The target is an ABM domain-containing protein.

Target sequence: MSSYVFMALYRPKEGKAEELKRVLEDHVPRLREEGLITSRDTLKLQAADGTLIEIAEWKSKEAMEKAHVTPSIQEIWDRISELAELTNLSSLEEADAMFPNFKPF

Starting minibinder: SELERRFQAKVRAALAQRAERLAELKAKGLDTPFMLNAAYGEAEGKIPGAKRRYLKLKRLKDEEGIDVSNLS

Predicted starting complex, target first:
């Protein structure tokens, strides 16, 4: 089974950036605890507009699909949805940069 | 203008794609808060990039005199 890397982008709702960062501290560890992502190091990046970015590696497509029906993952995803709007790379000004820079979080 | 029409066409396409995705989620019983959030974000996330492209091409045309008719 081949692995693949995902990138998830979270735009914090007004006033929710710090709370969102705290929730995201648990997201990757929970994915690992459930055996859904590989041991590859993950990245947590902040864009200039405050959008938070997670980069991690699903073990397989089946692992990604399993996440959607795993209660402990659903719980944290619901919490994320209360605090953030999901978005994509094209929403960022960095998408137009030759050498985009991000801050870690 | 032609550049503005191109931008508006991209906005309409993104909203049409959103409508299709929302219908698909509902049909599959997967219209959870997280998945709805993702569907809206996918569609709406394209608009800022399309707008930046539109403004970039307009600047190249108006300020630098570059023929942008063959750029997408």
């Amino acid at each position: 089974m081949s692995s693949y890397v995902f990138m998830a982008l979270y735009r914090p709702k007004e006033g929710k950036a710090e709370e969102l960062k705290r929730v995201l501290e648990d997201h990757v560890p929970r994915l690992r605890e459930e055996g859904l992502i590989t041991s590859r190091d993950t990245l947590k990046l902040q864009a200039a507009d405050g959008t938070l970015i997670e980069i991690a590696e699903w073990k397989s497509k089946e692992a990604m699909e399993k996440a959607h029906v795993t209660p402990s993952i659903q719980e944290i995803w619901d919490r994320i949805s209360e605090l953030a709007e999901l978005t994509n790379l094209s929403s960022l000004e960095e998408a137009d940069a030759m050498f985009p820079n991000f801050k870690p979080f | 203008s032609e550049l503005e029409r191109r931008f508006q066409a991209k906005v309409r396409a993104a909203l049409a794609q959103r409508a299709e995705r929302l219908a698909e989620l509902k049909a599959k019983g997967l219209d959870t808060p997280f998945m709805l959030n993702a569907a809206y974000g996918e569609a709406e996330g394209k608009i800022p990039g399309a707008k930046r492209r539109y403004l970039k091409l307009k600047r190249l045309k108006d300020e630098e005199g570059i023929d942008v008719s063959n750029l997408s």

Every structure and binding effect described here is a computational prediction, not a measurement.

The first variant combines Glu42Ala and Gly49Glu in the binder's second helix, where the old residues make backbone hydrogen bonds to target Asn88 and Ser90, respectively. Predicted binding drops sharply from the baseline, which is the starting design. No reliable pose emerges. Position 49 may lack room for a side chain, but the edits aren't separated.

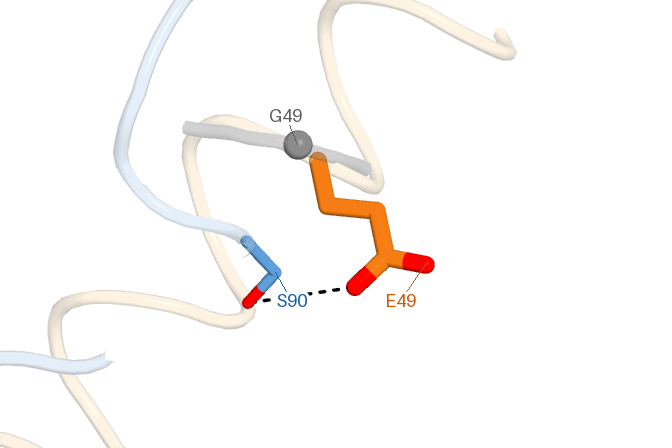
Gly49Glu beside target Ser90, with the old side chain gray, the new one orange and the target blue. In every panel, a dashed line is a polar contact in that particular model; the discussion ignores those that don't recur across predictions.

Next come Phe34Ile and Arg52Phe. Binder Phe34 rests against target Trp77 and Leu86. Binder Arg52 hydrogen-bonds to the target backbone at Ser90 and Leu92, lies against its Glu93 and Asp96, and salt-bridges to that aspartate. Carrying both edits, the binder is predicted to bind far worse than the baseline. Its placement is uncertain, and either edit could be responsible.

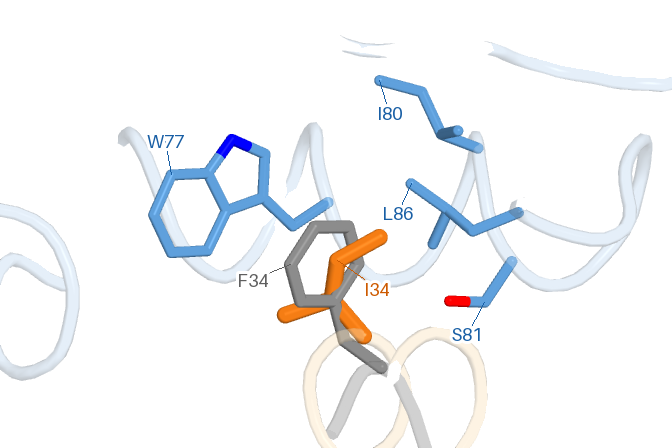
Phe34Ile among target Trp77, Ile80, Ser81 and Leu86.

Arg52Phe alone replaces that hydrogen-bonding arginine with an aromatic ring. The modelled interface is far worse than the baseline's, with no dependable pose. Presumably this is because phenylalanine supplies neither the charge nor the hydrogen-bond donors.

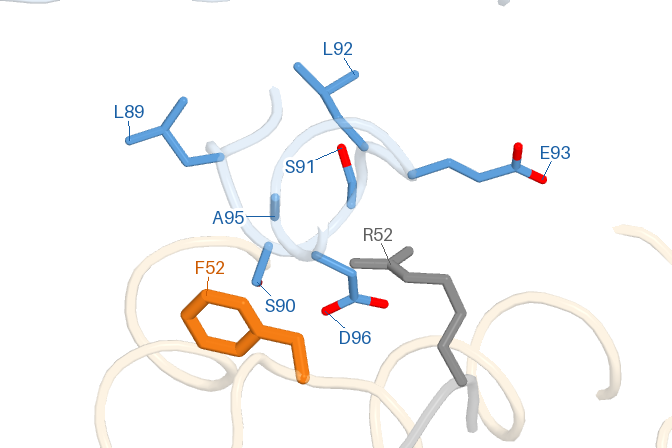
Arg52Phe overlaid on the baseline pose, along target Leu89 to Glu93, Ala95 and Asp96.

Phe34Tyr adds a hydroxyl near target Trp77, while Arg52Gln puts a neutral amide opposite target Asp96. Computed binding falls steeply, and no convincing complex forms. Glutamine is shorter than arginine and cannot form its salt bridge, though tyrosine may also contribute.

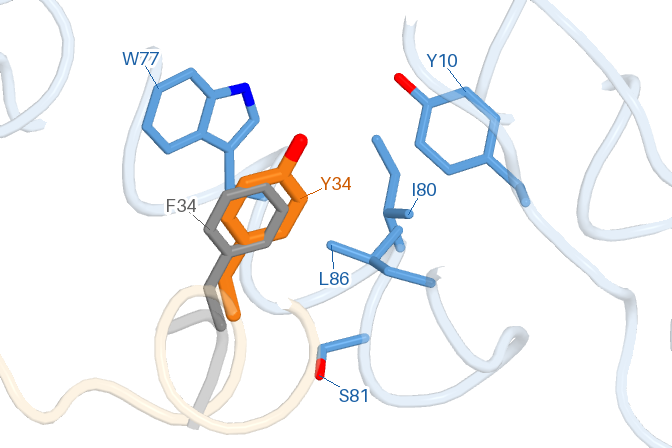
Phe34Tyr with target Tyr10, Trp77, Ile80, Ser81 and Leu86.

Phe34Ile alone swaps the ring against target Trp77 and Leu86 for a branched aliphatic group. This binder is expected to bind much worse than the baseline. It has no trustworthy pose, suggesting that the ring's packing matters in this sequence.

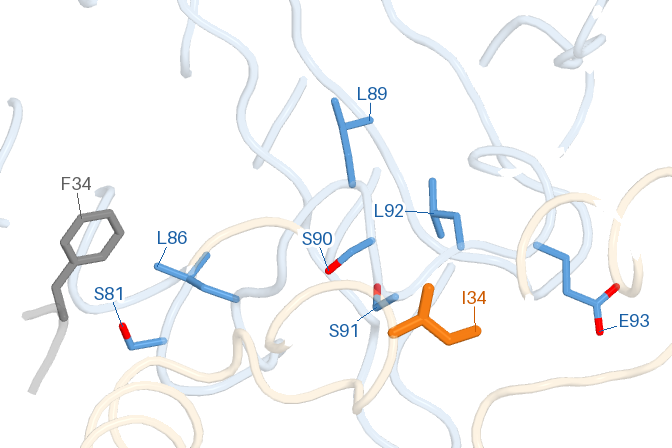
Phe34Ile overlaid on the baseline pose, with target Ser81, Leu86 and Leu89 to Glu93.

Met35Ala trims the side chain touching target His68, and Arg52Lys changes the cation facing target Asp96. The predicted interface is far poorer than the baseline's and cannot be placed reliably. Charge alone may be insufficient at 52, but losing methionine confounds that reading.

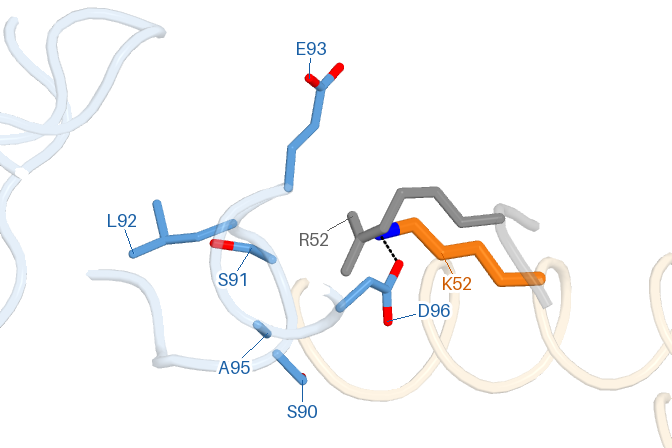
Arg52Lys near target Ser90 to Glu93, Ala95 and Asp96.

Pro33Leu and Phe34Leu replace a proline grazing target Ser81 and the ring against target Trp77 and Leu86. Predicted binding goes down heavily. Without a credible pose, contacts cannot say which leucine is responsible.

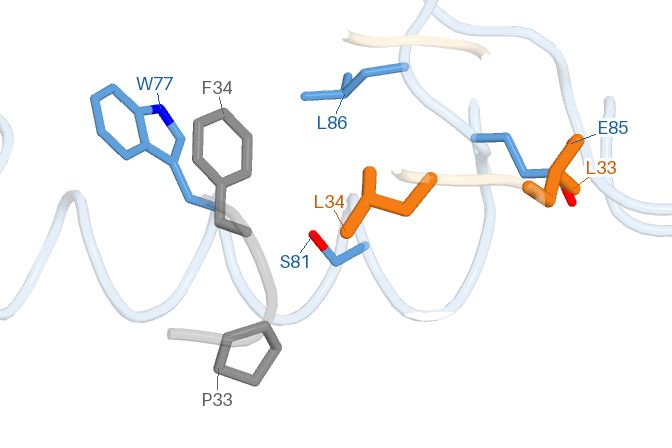
Pro33Leu and Phe34Leu overlaid on the baseline pose, with target Trp77, Ser81, Glu85 and Leu86.

Phe34Thr and Arg52Tyr alter the residues facing target Trp77 and Asp96, respectively. With these, the binder is modelled to bind far worse than the baseline. No clear pose appears, plausibly because hydrophobic surface and a salt bridge disappear together.

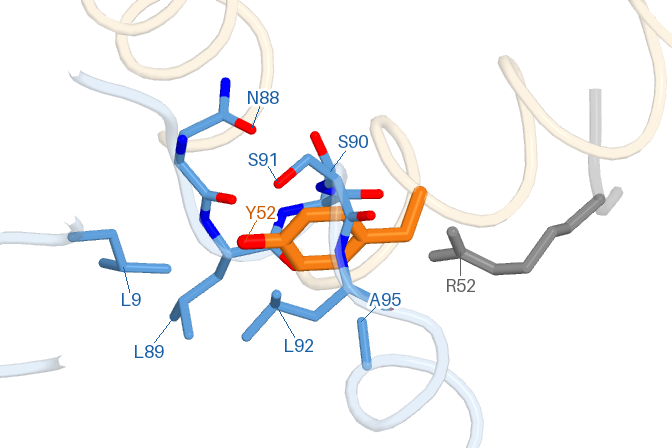
Arg52Tyr overlaid on the baseline pose, with target Leu9, Asn88 to Leu92 and Ala95.

Glu42Gly removes the side chain from a residue whose backbone bonds to target Asn88. The predicted interface is about equal to the baseline's, and the edit is not kept. The hydrogen bond survives, suggesting that the glutamate is dispensable, although binder Pro48 and Arg52 lose their packing against target Ser91 and Asp96, respectively.

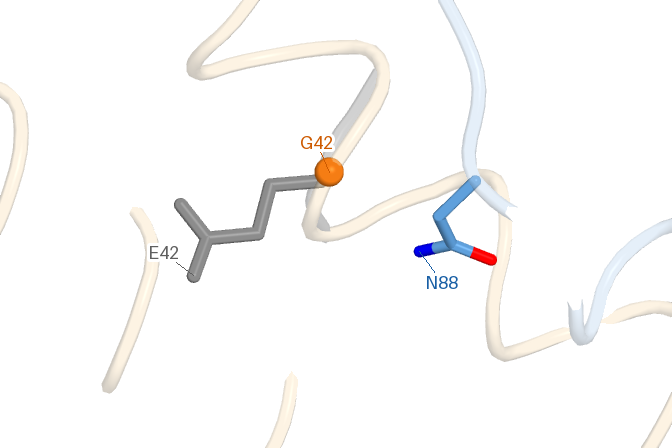
Glu42Gly beside target Asn88.

Asn37Trp comes paired with Lys46Asn. Binder Asn37 hydrogen-bonds to target Ser81 and the backbone of target Ala84 and Leu86, and nestles against target Glu85 and Leu86. Binder Lys46 only brushes target Asn88 and Ser90. Computed binding plunges, leaving no reliable pose. Bulky tryptophan probably cannot reproduce the amide's network, but neither edit is tested alone.

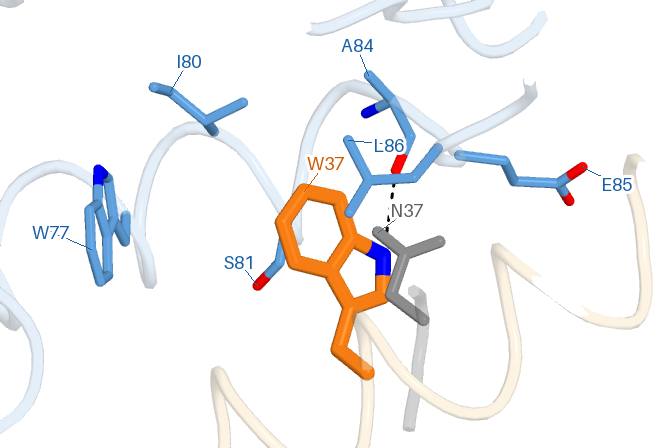
Asn37Trp among target Trp77, Ile80, Ser81 and Ala84 to Leu86.

Phe34Ile, facing target Trp77 and Leu86, now accompanies Lys46Gln, at the edge of target Asn88 and Ser90. Carrying both, the binder is predicted to bind better and becomes the baseline. Both positions keep their contacts, while binder Arg52 loses packing against target Asp96 but retains the salt bridge. Since Phe34Ile alone does badly, Lys46Gln makes the difference in this pairing. The contacts don't explain why.

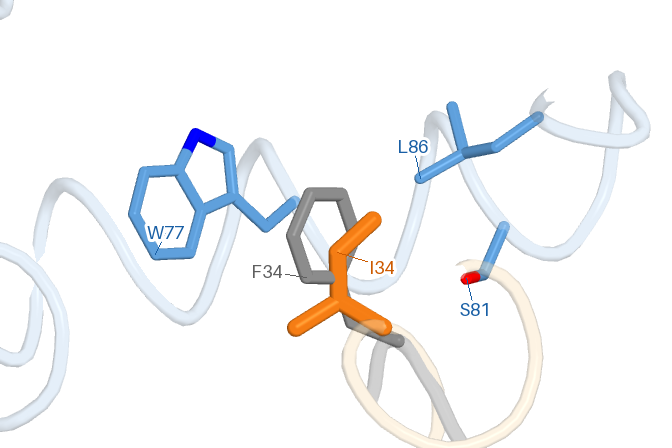
Phe34Ile with target Trp77, Ser81 and Leu86.

On this baseline, Arg52Lys replaces the arginine engaging target Ser90, Leu92, Glu93 and Asp96. The modelled interface is far worse. Lysine keeps the salt bridge but loses the other contacts, and binder Gly45, Pro48 and Gly49 lose interactions with target Ser90 or Ser91. Arginine's branched guanidinium group apparently holds this stretch of backbone in a way a single amine cannot.

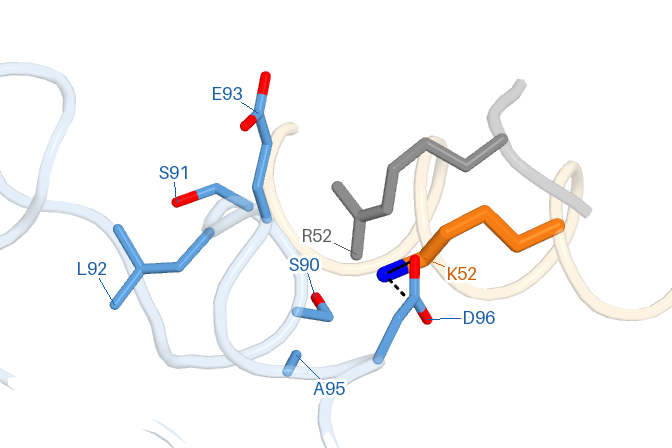
Arg52Lys facing target Ser90 to Glu93, Ala95 and Asp96.

Pro33Ser changes a residue skimming target Asp78 and Ser81, and Arg52Gln neutralizes the partner of target Asp96. Predicted binding falls a long way, with no settled pose. That fits a need for arginine, leaving serine's effect unknown.

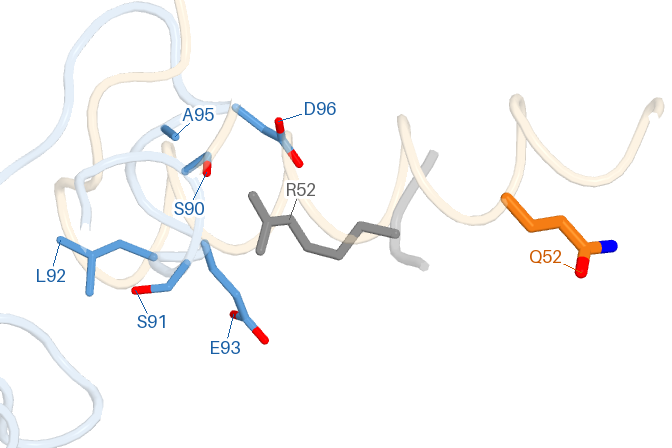
Arg52Gln overlaid on the baseline pose, near target Ser90 to Glu93, Ala95 and Asp96.

Pro48Glu puts an acid where proline leans on target Ser91. This binder is expected to bind better than the baseline, and the edit is kept. Glu48 still touches that serine and adds a salt bridge to target Arg11, a likely source of the gain. Removing proline may also steady the helix.

Elsewhere, binder Leu30 meets target His68, and binder Gln46 and Arg52 gain hydrogen bonds to target Ser90 and Ser91, respectively. Binder Gly45 and Gly49 lose their backbone-to-backbone bonds.

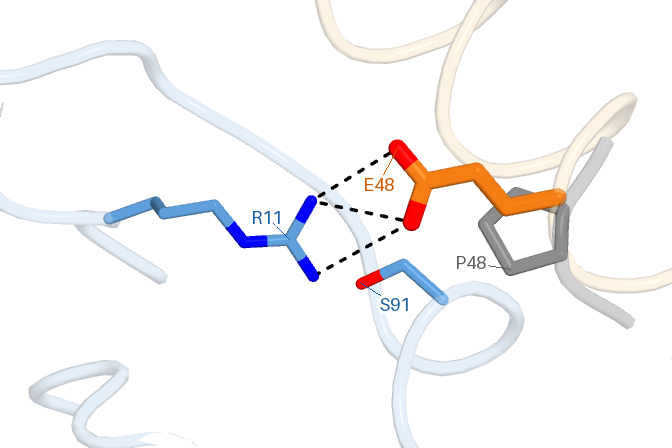
Pro48Glu with target Arg11 and Ser91.

Gly45Met adds a long side chain where the binder's backbone bonds to target Ser90. The computed interface is far worse than the baseline's. No firm pose is found, probably because the helix sits too close to the target to accommodate methionine.

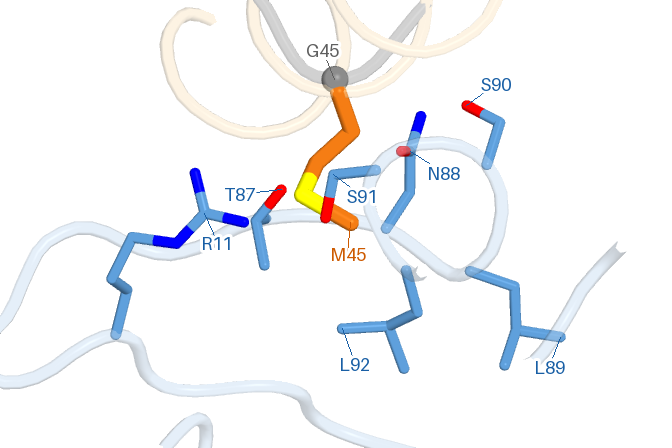
Gly45Met overlaid on the baseline pose, with target Arg11 and Thr87 to Leu92.

Glu42Ala and Glu44Lys replace two acids, the first bonded through its backbone to target Asn88, the second without a consistent target contact. Predicted binding goes up, and both edits join the baseline. Ala42 keeps the backbone bond and Lys44 salt-bridges to target Glu85, while binder Glu48 stops packing against target Ser91. The new charge pair is a plausible cause, though neither edit is isolated.

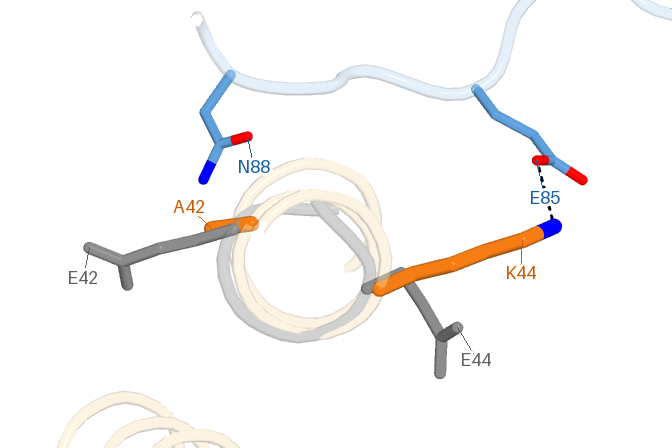
Glu42Ala and Glu44Lys with target Glu85 and Asn88.

Ile34Tyr changes the residue now nestled among target Trp77, Ile80, Ser81 and Leu86, and Met35Asp changes the one against target His68. With these, the binder is predicted to bind worse than the baseline. Tyr34 keeps those neighbours except the serine, and Asp35 hydrogen-bonds to the histidine. That bond may not repay the lost methionine packing, or tyrosine may fit less well.

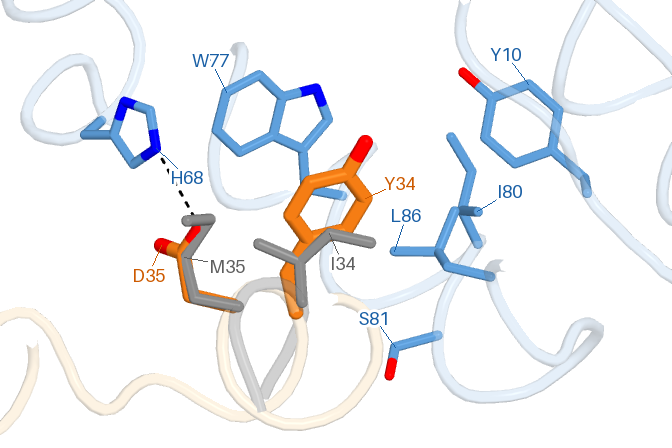
Ile34Tyr and Met35Asp with target Tyr10, His68, Trp77, Ile80, Ser81 and Leu86.

Gly45Thr adds a branched side chain where glycine lightly contacts target Thr87, Asn88, Ser90 and Ser91. The predicted interface is far worse than the baseline's. Thr45 presses against target Asn88 and Ser91, but binder Ala42 and Arg52 lose their hydrogen bonds to target Asn88 and Ser90, and binder Ile34 leaves target Ile80. The added bulk seems to lever the helix out of position.

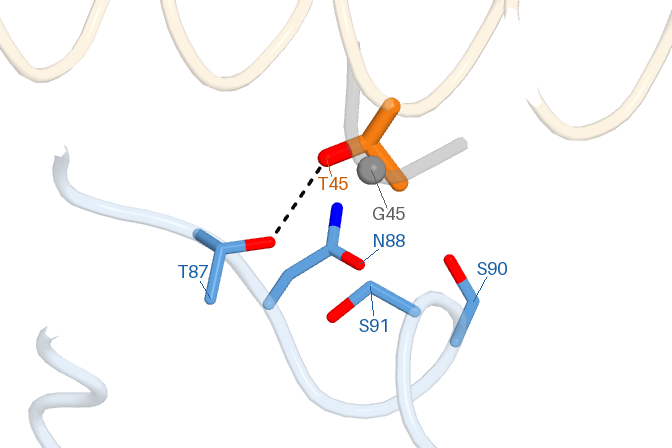
Gly45Thr among target Thr87, Asn88, Ser90 and Ser91.

The best design overall carries Phe34Ile, Glu42Ala, Glu44Lys, Lys46Gln and Pro48Glu. It has a confidently modelled interface and is predicted to bind far better than the start.

Final sequence: SELERRFQAKVRAALAQRAERLAELKAKGLDTPIMLNAAYGAAKGQIEGAKRRYLKLKRLKDEEGIDVSNLS

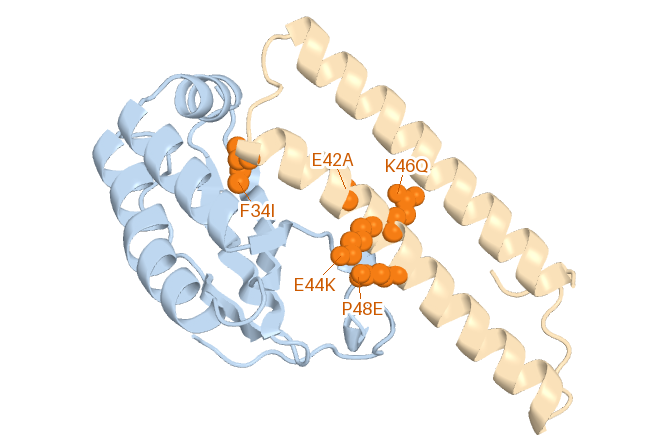
The final complex, with the target pale blue, the binder pale orange and the changed side chains as orange spheres.

Against this target, the predictions favor a helix with arginine at 52, reaching both target Asp96 and the target backbone from Ser90 to Leu92. Binder Asn37 supplies another hydrogen-bond network, to target Ser81, Ala84 and Leu86. Hydrophobic side chains suit binder position 34, against target Trp77, Ile80 and Leu86, and positions 30 and 35, against target His68, though isoleucine at 34 is favored only alongside Gln46. Complementary charges appear useful too: binder Glu48 opposite target Arg11, and binder Lys44, introduced with Ala42, opposite target Glu85. Position 42 bonds through its backbone and can be small.

The predictions argue against replacing binder Arg52, even with lysine, or adding bulk at Gly45. On weaker evidence from paired edits, they also favor leaving binder Met35, Asn37 and Gly49 alone.